User: How does a small helical binder grip a surface where arginines and lysines sit among hydrophobic and acidic side chains? That is the problem at this site on Endonuclease I.

Target: MKVRYRSKFEENIVNEIKKKKIKYKYEEYEIDYTQPAIDRTYLPDLYFPKTNIFVELKGRLTIEDRKKHLWIQDQTDFDIRFCFMNANNKIRKGSKTKYSDWCEANNFIWCDKNIPLDWMKQ

Starting minibinder: MLSPEEYMARLFDEREIASILRAFRKAMRNARSDEDRDDAVFEALDEIRTAIFVNAREIAEEEAQ

In silico complex, binder last:
């Protein structure tokens, strides 16, 4: 019968409670709550006025990046595209999923290394 | 033409999904905050959905031949 306390302080407190024969629960009672929504702003790396295209320049496509761009895509109609340093990079070590695969699965337009001229002017 | 069972097996590649879920288990073991746990859930779901998309794209390309 082993309980691993997070600290010696917690262990001492719980031992005193036990000594007094007081009914208690330790890390067994979960309480749900809702964290409020937070408004954010996003500043794309580049904007091309002639085409009205925004371009995000990425060396890495992180979890935070993927969450953010999915939210922006769901909430806005801006044409935001990716330019990757290497679009063949994987979204996670050991994954088969490339940055380009993720973009295509989510209807993002992307390029590898160089921004196409037709994104910059028409 | 693939049967529904063949479509399911191709789309839901158990080896890929198992690999993703193992990464999820590791991320949950290493999580130090609610944010870390939320990120682990997001990444697992995002990767599974993308893997299914890639598999569907492969099937569609084969059927177009």

Expert: It must cover nonpolar surface while finding partners for nearby charges. The starting binder does so mainly with its third helix, helped by its second. All structures and binding outcomes here are computed, not measured.

User: Do the binder swaps Phe42Val and Phe53His improve recognition?

Expert: No, predicted recognition worsens, so the starting design remains the current lead. In helix 3, Phe42 rests against target Ile63, Arg66, Lys67 and Leu70, and Phe53 against target Glu104 and Ala105. The variant has no reliable pose. Lost nonpolar coverage may matter, but neither swap is isolated.

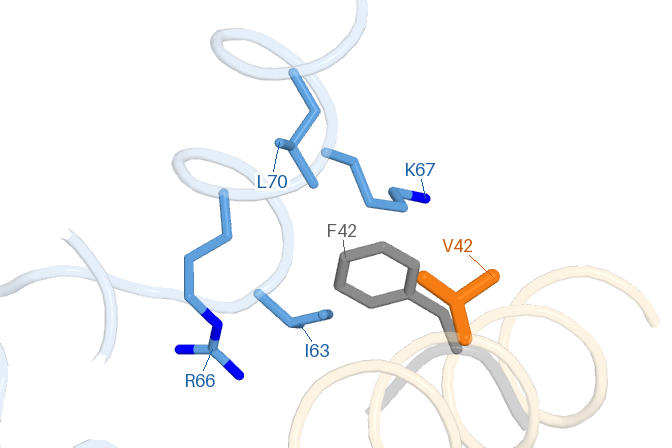
Phe42Val beside target Ile63, Arg66, Lys67 and Leu70, with the old side chain gray, the new one orange and target residues blue. Here and below, any dashes link polar atoms that lie close in one sampled model; the description keeps to bonds found in a majority of the models.

User: If we introduce Glu43Asp and Arg49Gln, should the binder improve?

Expert: Yes, improvement is expected, and this becomes the current lead. The shorter Asp43 still touches target Ile63 and pairs with target Arg66. Gln49 only grazes target Ala105 and Asn106, losing arginine's hydrogen bond to the latter. Elsewhere, binder Ser19 gains a hydrogen bond to target Arg92 and binder Thr50 meets target Trp102, while binder Glu16 loses its salt bridge to target Lys96. The benefit may come from this wider adjustment.

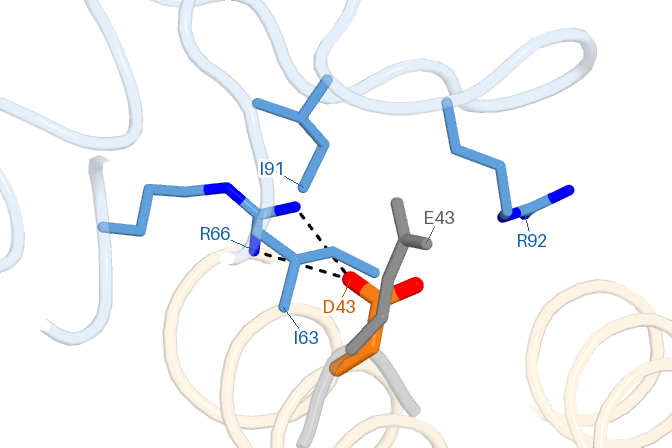
Glu43Asp with target Ile63, Arg66, Ile91 and Arg92.

User: Characterise the binding outcome of Ser19Pro with Glu47Lys.

Expert: Predicted binding is severely impaired, and both swaps are dropped. In the current lead, Ser19 and Glu47 both engage target Arg92, and Glu47 also contacts target Ile91 and Ser95. No dependable pose emerges for the variant. Proline may disturb helix 2, while lysine may repel the arginine.

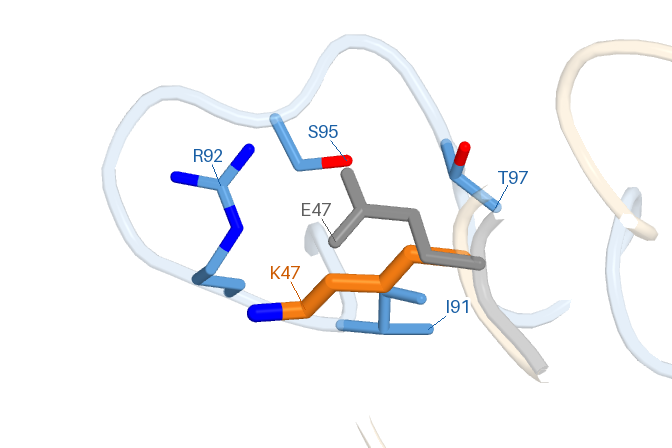
Glu47Lys, overlaid on the earlier design's pose, with target Ile91, Arg92, Ser95 and Thr97.

User: Do Ile20Val and Asp36Glu confer better recognition?

Expert: No, modelled recognition is essentially unaffected, so the current lead stays. Either side chain at binder position 20 only brushes target Arg92, and neither acid at 36 makes a lasting target contact.

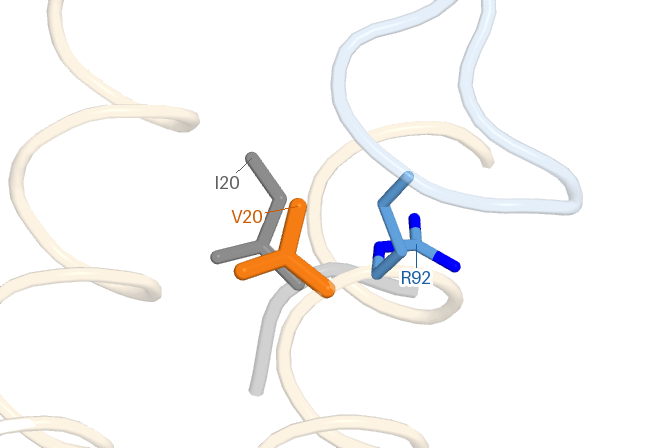
Ile20Val near target Arg92.

User: Should we expect a gain from Phe42Trp and Phe53Glu?

Expert: No, expect a decline; neither is kept. Trp42 covers the same target residues as phenylalanine. Glu53 retains target Ala105 but loses target Glu104, whose negative charge may repel it. Binder Arg57 adds contacts with that glutamate but gives up its salt bridge to target Asp101. Either swap could be responsible.

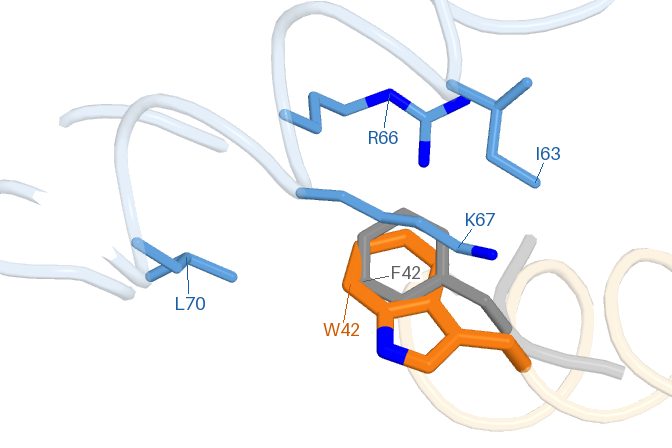
Phe42Trp with target Ile63, Arg66, Lys67 and Leu70.

User: What is the binding outcome of Ala60Glu?

Expert: Predicted binding is about unchanged, and alanine stays. Neither residue steadily touches the target from this position late in helix 3, so the added charge apparently finds no partner.

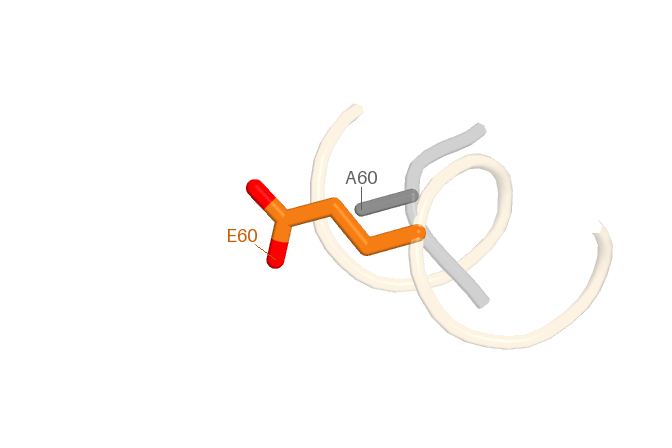
Ala60Glu, with no target residue close enough to draw.

User: Does Glu47Lys alone improve recognition?

Expert: No, computed recognition worsens, so Glu47 stays. Lysine lies against target Ile91 and Arg92, but forfeits the salt bridge to Arg92 and the hydrogen bond to target Ser95, and brings positive charge near target Arg66. New links from binder Asn55 and Glu58 to target Lys96 apparently cannot compensate. The decline is smaller than with Ser19Pro included, suggesting that proline carries its own cost.

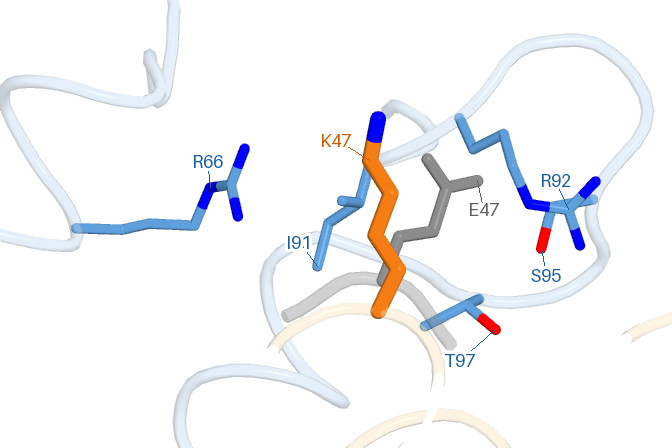
Glu47Lys with target Arg66, Ile91, Arg92, Ser95 and Thr97.

User: If we introduce Asp43Phe and Asp46Thr, should the design improve?

Expert: No, expect a steep decline, leaving the current lead in place. Both aspartates form salt bridges with target Arg66, and Asp46 also hydrogen-bonds to target Trp102. The variant cannot be placed with confidence, perhaps because that arginine loses both acidic partners at once.

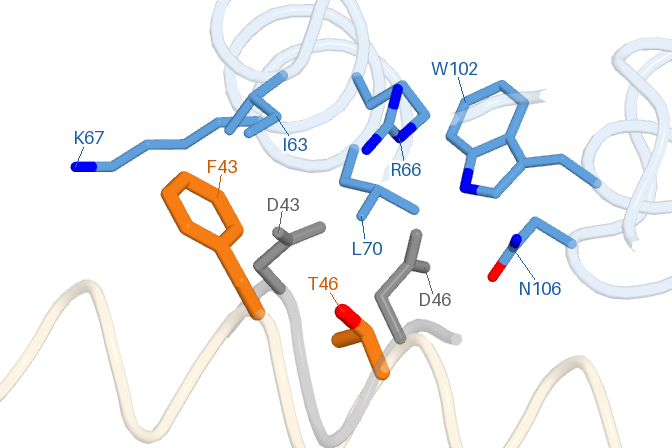
Asp43Phe and Asp46Thr with target Ile63, Arg66, Lys67, Leu70, Trp102 and Asn106.

User: Characterise the effect of Phe24Tyr.

Expert: Predicted binding improves, and Tyr24 joins the current lead. The swap adds a hydroxyl in helix 2, but neither ring has a stable target contact, so the contacts do not explain the gain.

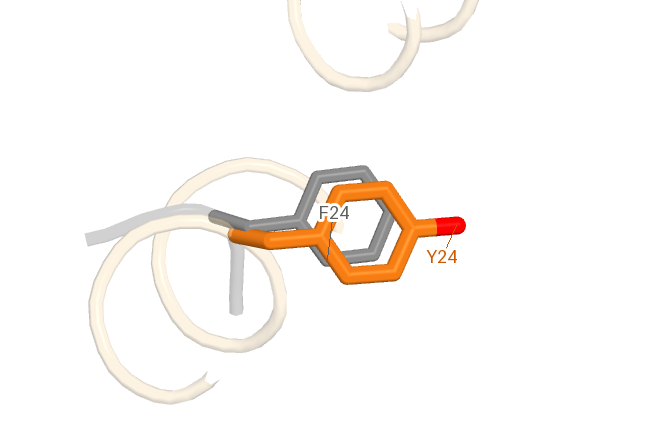
Phe24Tyr, with no target residue within drawing range.

User: Do Ala23Val and Arg32Thr improve recognition of the target?

Expert: No, recognition is predicted to worsen, and both are discarded. Val23 sits against target Arg92 as alanine does, and binder Glu47 adds packing there. Thr32 removes a loop charge near target Arg4 and Arg6, which ought to help. The contacts offer no clear cause, though branched valine suits a helix less well than alanine.

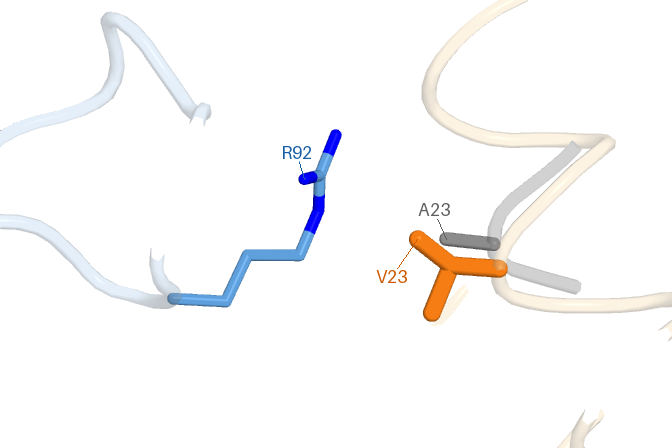
Ala23Val beside target Arg92.

User: Should Asp43Ala with Ala51Leu make a better binder?

Expert: Yes, improvement is expected, and both enter the current lead. Ala43 keeps target Ile63 but surrenders the salt bridge to target Arg66, which still has binder Asp46. Where Ala51 only skims target Thr97, the longer leucine reaches target Lys96. Binder Val54 also settles against that lysine, and binder Glu58 pairs with its charge. These additions plausibly outweigh the lost bridge, though the swaps' shares are unknown.

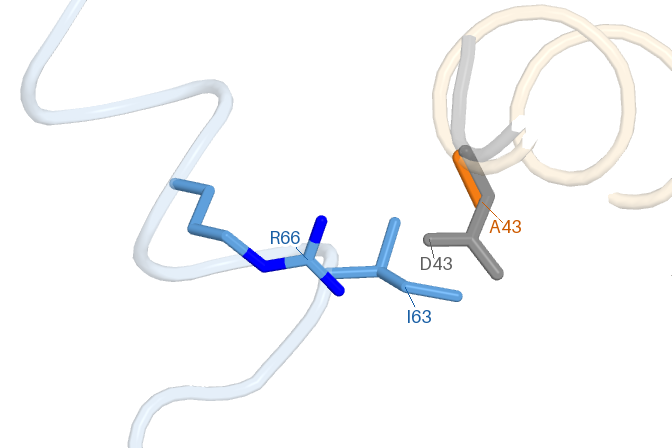
Asp43Ala with target Ile63 and Arg66.

User: How does binding fare with Ser19His and Phe42Gln?

Expert: Modelled binding is roughly unchanged, so neither is adopted. His19 loses serine's hydrogen bond to target Arg92. Gln42 holds target Ile63 and Lys67 but releases Arg66 and Leu70. A new salt bridge from binder Asp38 to target Lys67 may offset these losses, and a ring at 42 appears not to be essential.

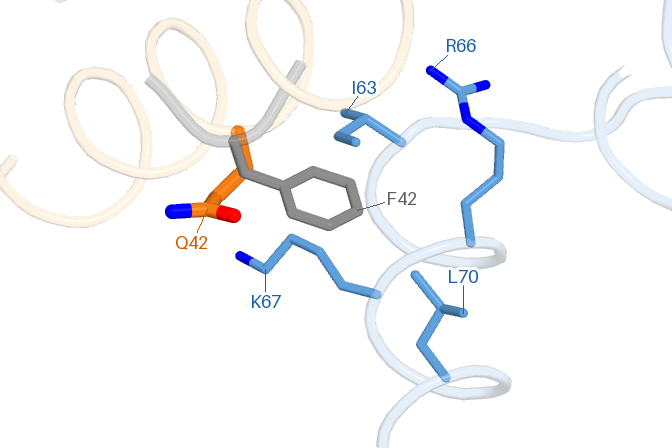
Phe42Gln with target Ile63, Arg66, Lys67 and Leu70.

User: Do Arg15Glu and Ser19Asp confer improved recognition?

Expert: Yes, predicted recognition improves, making this the current lead. Asp19 replaces serine's hydrogen bond to target Arg92 with a salt bridge. Binder position 15 has no persistent target contact either way, but reversing its charge may suit the basic surface from a distance, so both swaps could contribute.

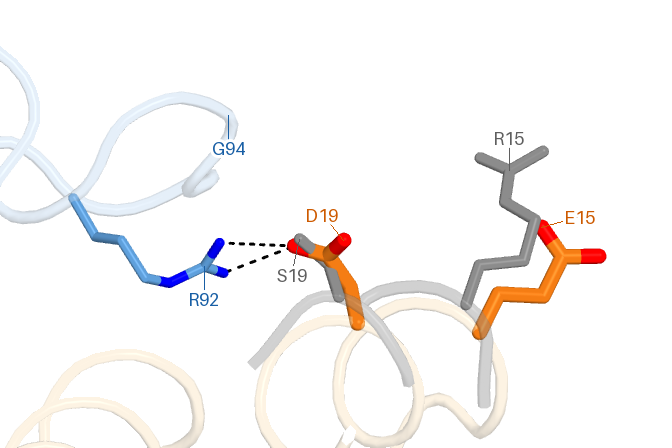
Ser19Asp and Arg15Glu with target Arg92 and Gly94.

User: If we introduce Glu16Asp and Gln49Lys, should we expect improvement?

Expert: No, expect a decline, and neither carries forward. In the current lead, Glu16 again forms a salt bridge with target Lys96, and Gln49 hydrogen-bonds to target Asn106. The replacements preserve both links, yet binder Leu51, Asn55 and Glu58 all lose their hold on Lys96. Possibly the shorter acid draws that lysine away from them.

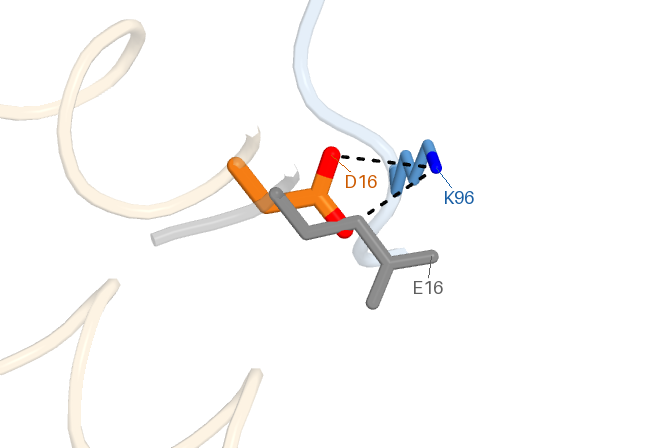
Glu16Asp beside target Lys96.

User: Characterise the outcome of Glu16Pro with Asp39Asn.

Expert: Computed binding is impaired, and the current lead stands. Pro16 scarcely reaches target Lys96 and cannot pair with its charge. Asn39 still touches target Ile63, but offers target Lys67 a hydrogen bond in place of a salt bridge. Removing acids from both lysines is a likely cost, and proline may also strain the helix.

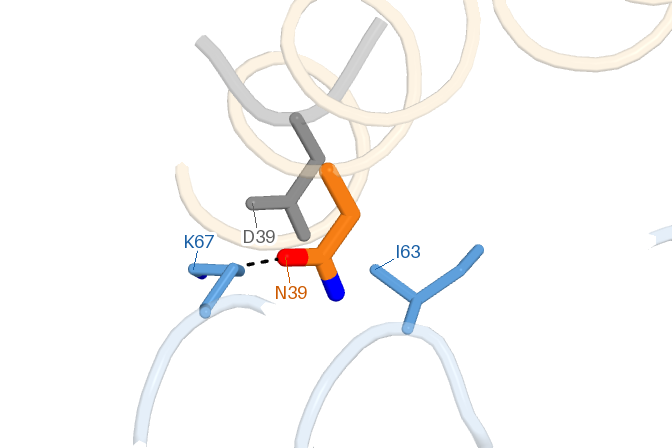
Asp39Asn with target Ile63 and Lys67.

User: Do Asp19Phe and Glu47Gln improve recognition?

Expert: No, predicted recognition worsens sharply, so both acids stay. Each forms a salt bridge with target Arg92, which neither neutral replacement can do. That is a plausible cause, although the variant yields no trustworthy pose to inspect.

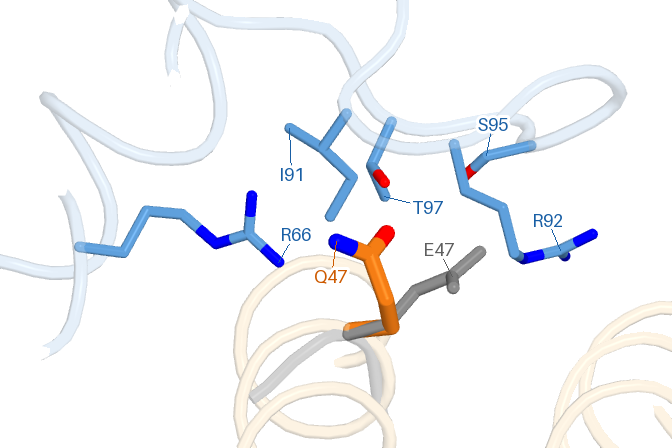
Glu47Gln, overlaid on the earlier design's pose, with target Arg66, Ile91, Arg92, Ser95 and Thr97.

User: Should we expect Ala23Leu and Phe53Leu to help?

Expert: No, expect a large decline; both are set aside. Leu23 still meets target Arg92. Leu53 keeps target Ala105, now also touched by binder Thr50, but loses target Glu104. Crowding at 23 or reduced coverage at 53 may contribute, though such modest contact changes hardly explain the size of the drop.

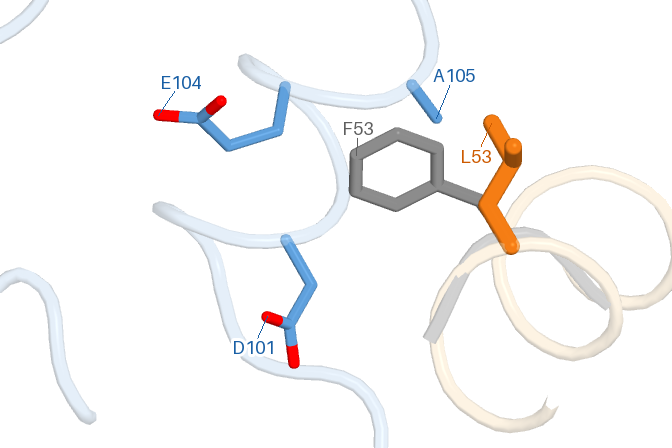
Phe53Leu with target Asp101, Glu104 and Ala105.

User: Which design is best overall?

Expert: The current lead, carrying Arg15Glu, Ser19Asp, Phe24Tyr, Glu43Ala (by way of aspartate), Arg49Gln and Ala51Leu. It is predicted to be far better than the start, with a confidently modelled interface.

Final sequence: MLSPEEYMARLFDEEEIADILRAYRKAMRNARSDEDRDDAVFAALDEIQTLIFVNAREIAEEEAQ

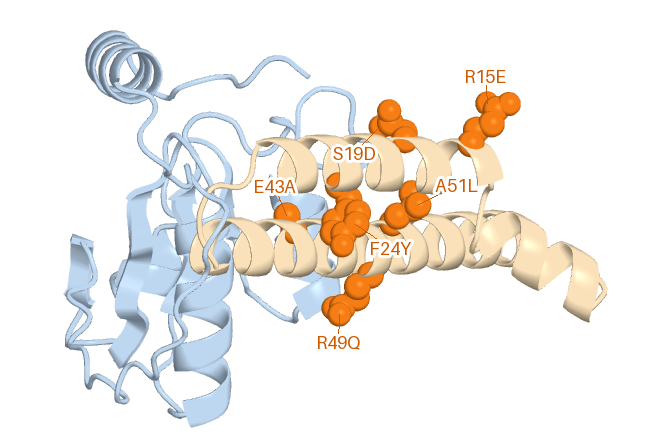
The final complex, with the target pale blue, the binder pale orange and side chains that differ from the start as orange spheres.

User: What does this target want from a binder?

Expert: The predictions favor acids facing its basic residues: binder Asp19 and Glu47 at target Arg92, Asp46 at target Arg66, Asp39 at target Lys67, and Glu16 and Glu58 at target Lys96. Glu47 has the clearest support, from a single swap. The charges reverse where binder Arg57 meets target Asp101 and Glu104.

Between these pairs, the favored binder packs with Phe42, Thr50, Leu51, Phe53 and Val54, keeps small alanines at 23 and 43, and makes hydrogen bonds through Gln49 and Asn55. Tyr24 helps for reasons the contacts leave open.

The predictions argue against lysine at binder position 47, stripping the acidic partners from target Arg66 or Arg92, proline at binder 16 or 19, enlarging Ala23 and replacing Phe53. All but the first rest on paired swaps, so the individual costs remain uncertain.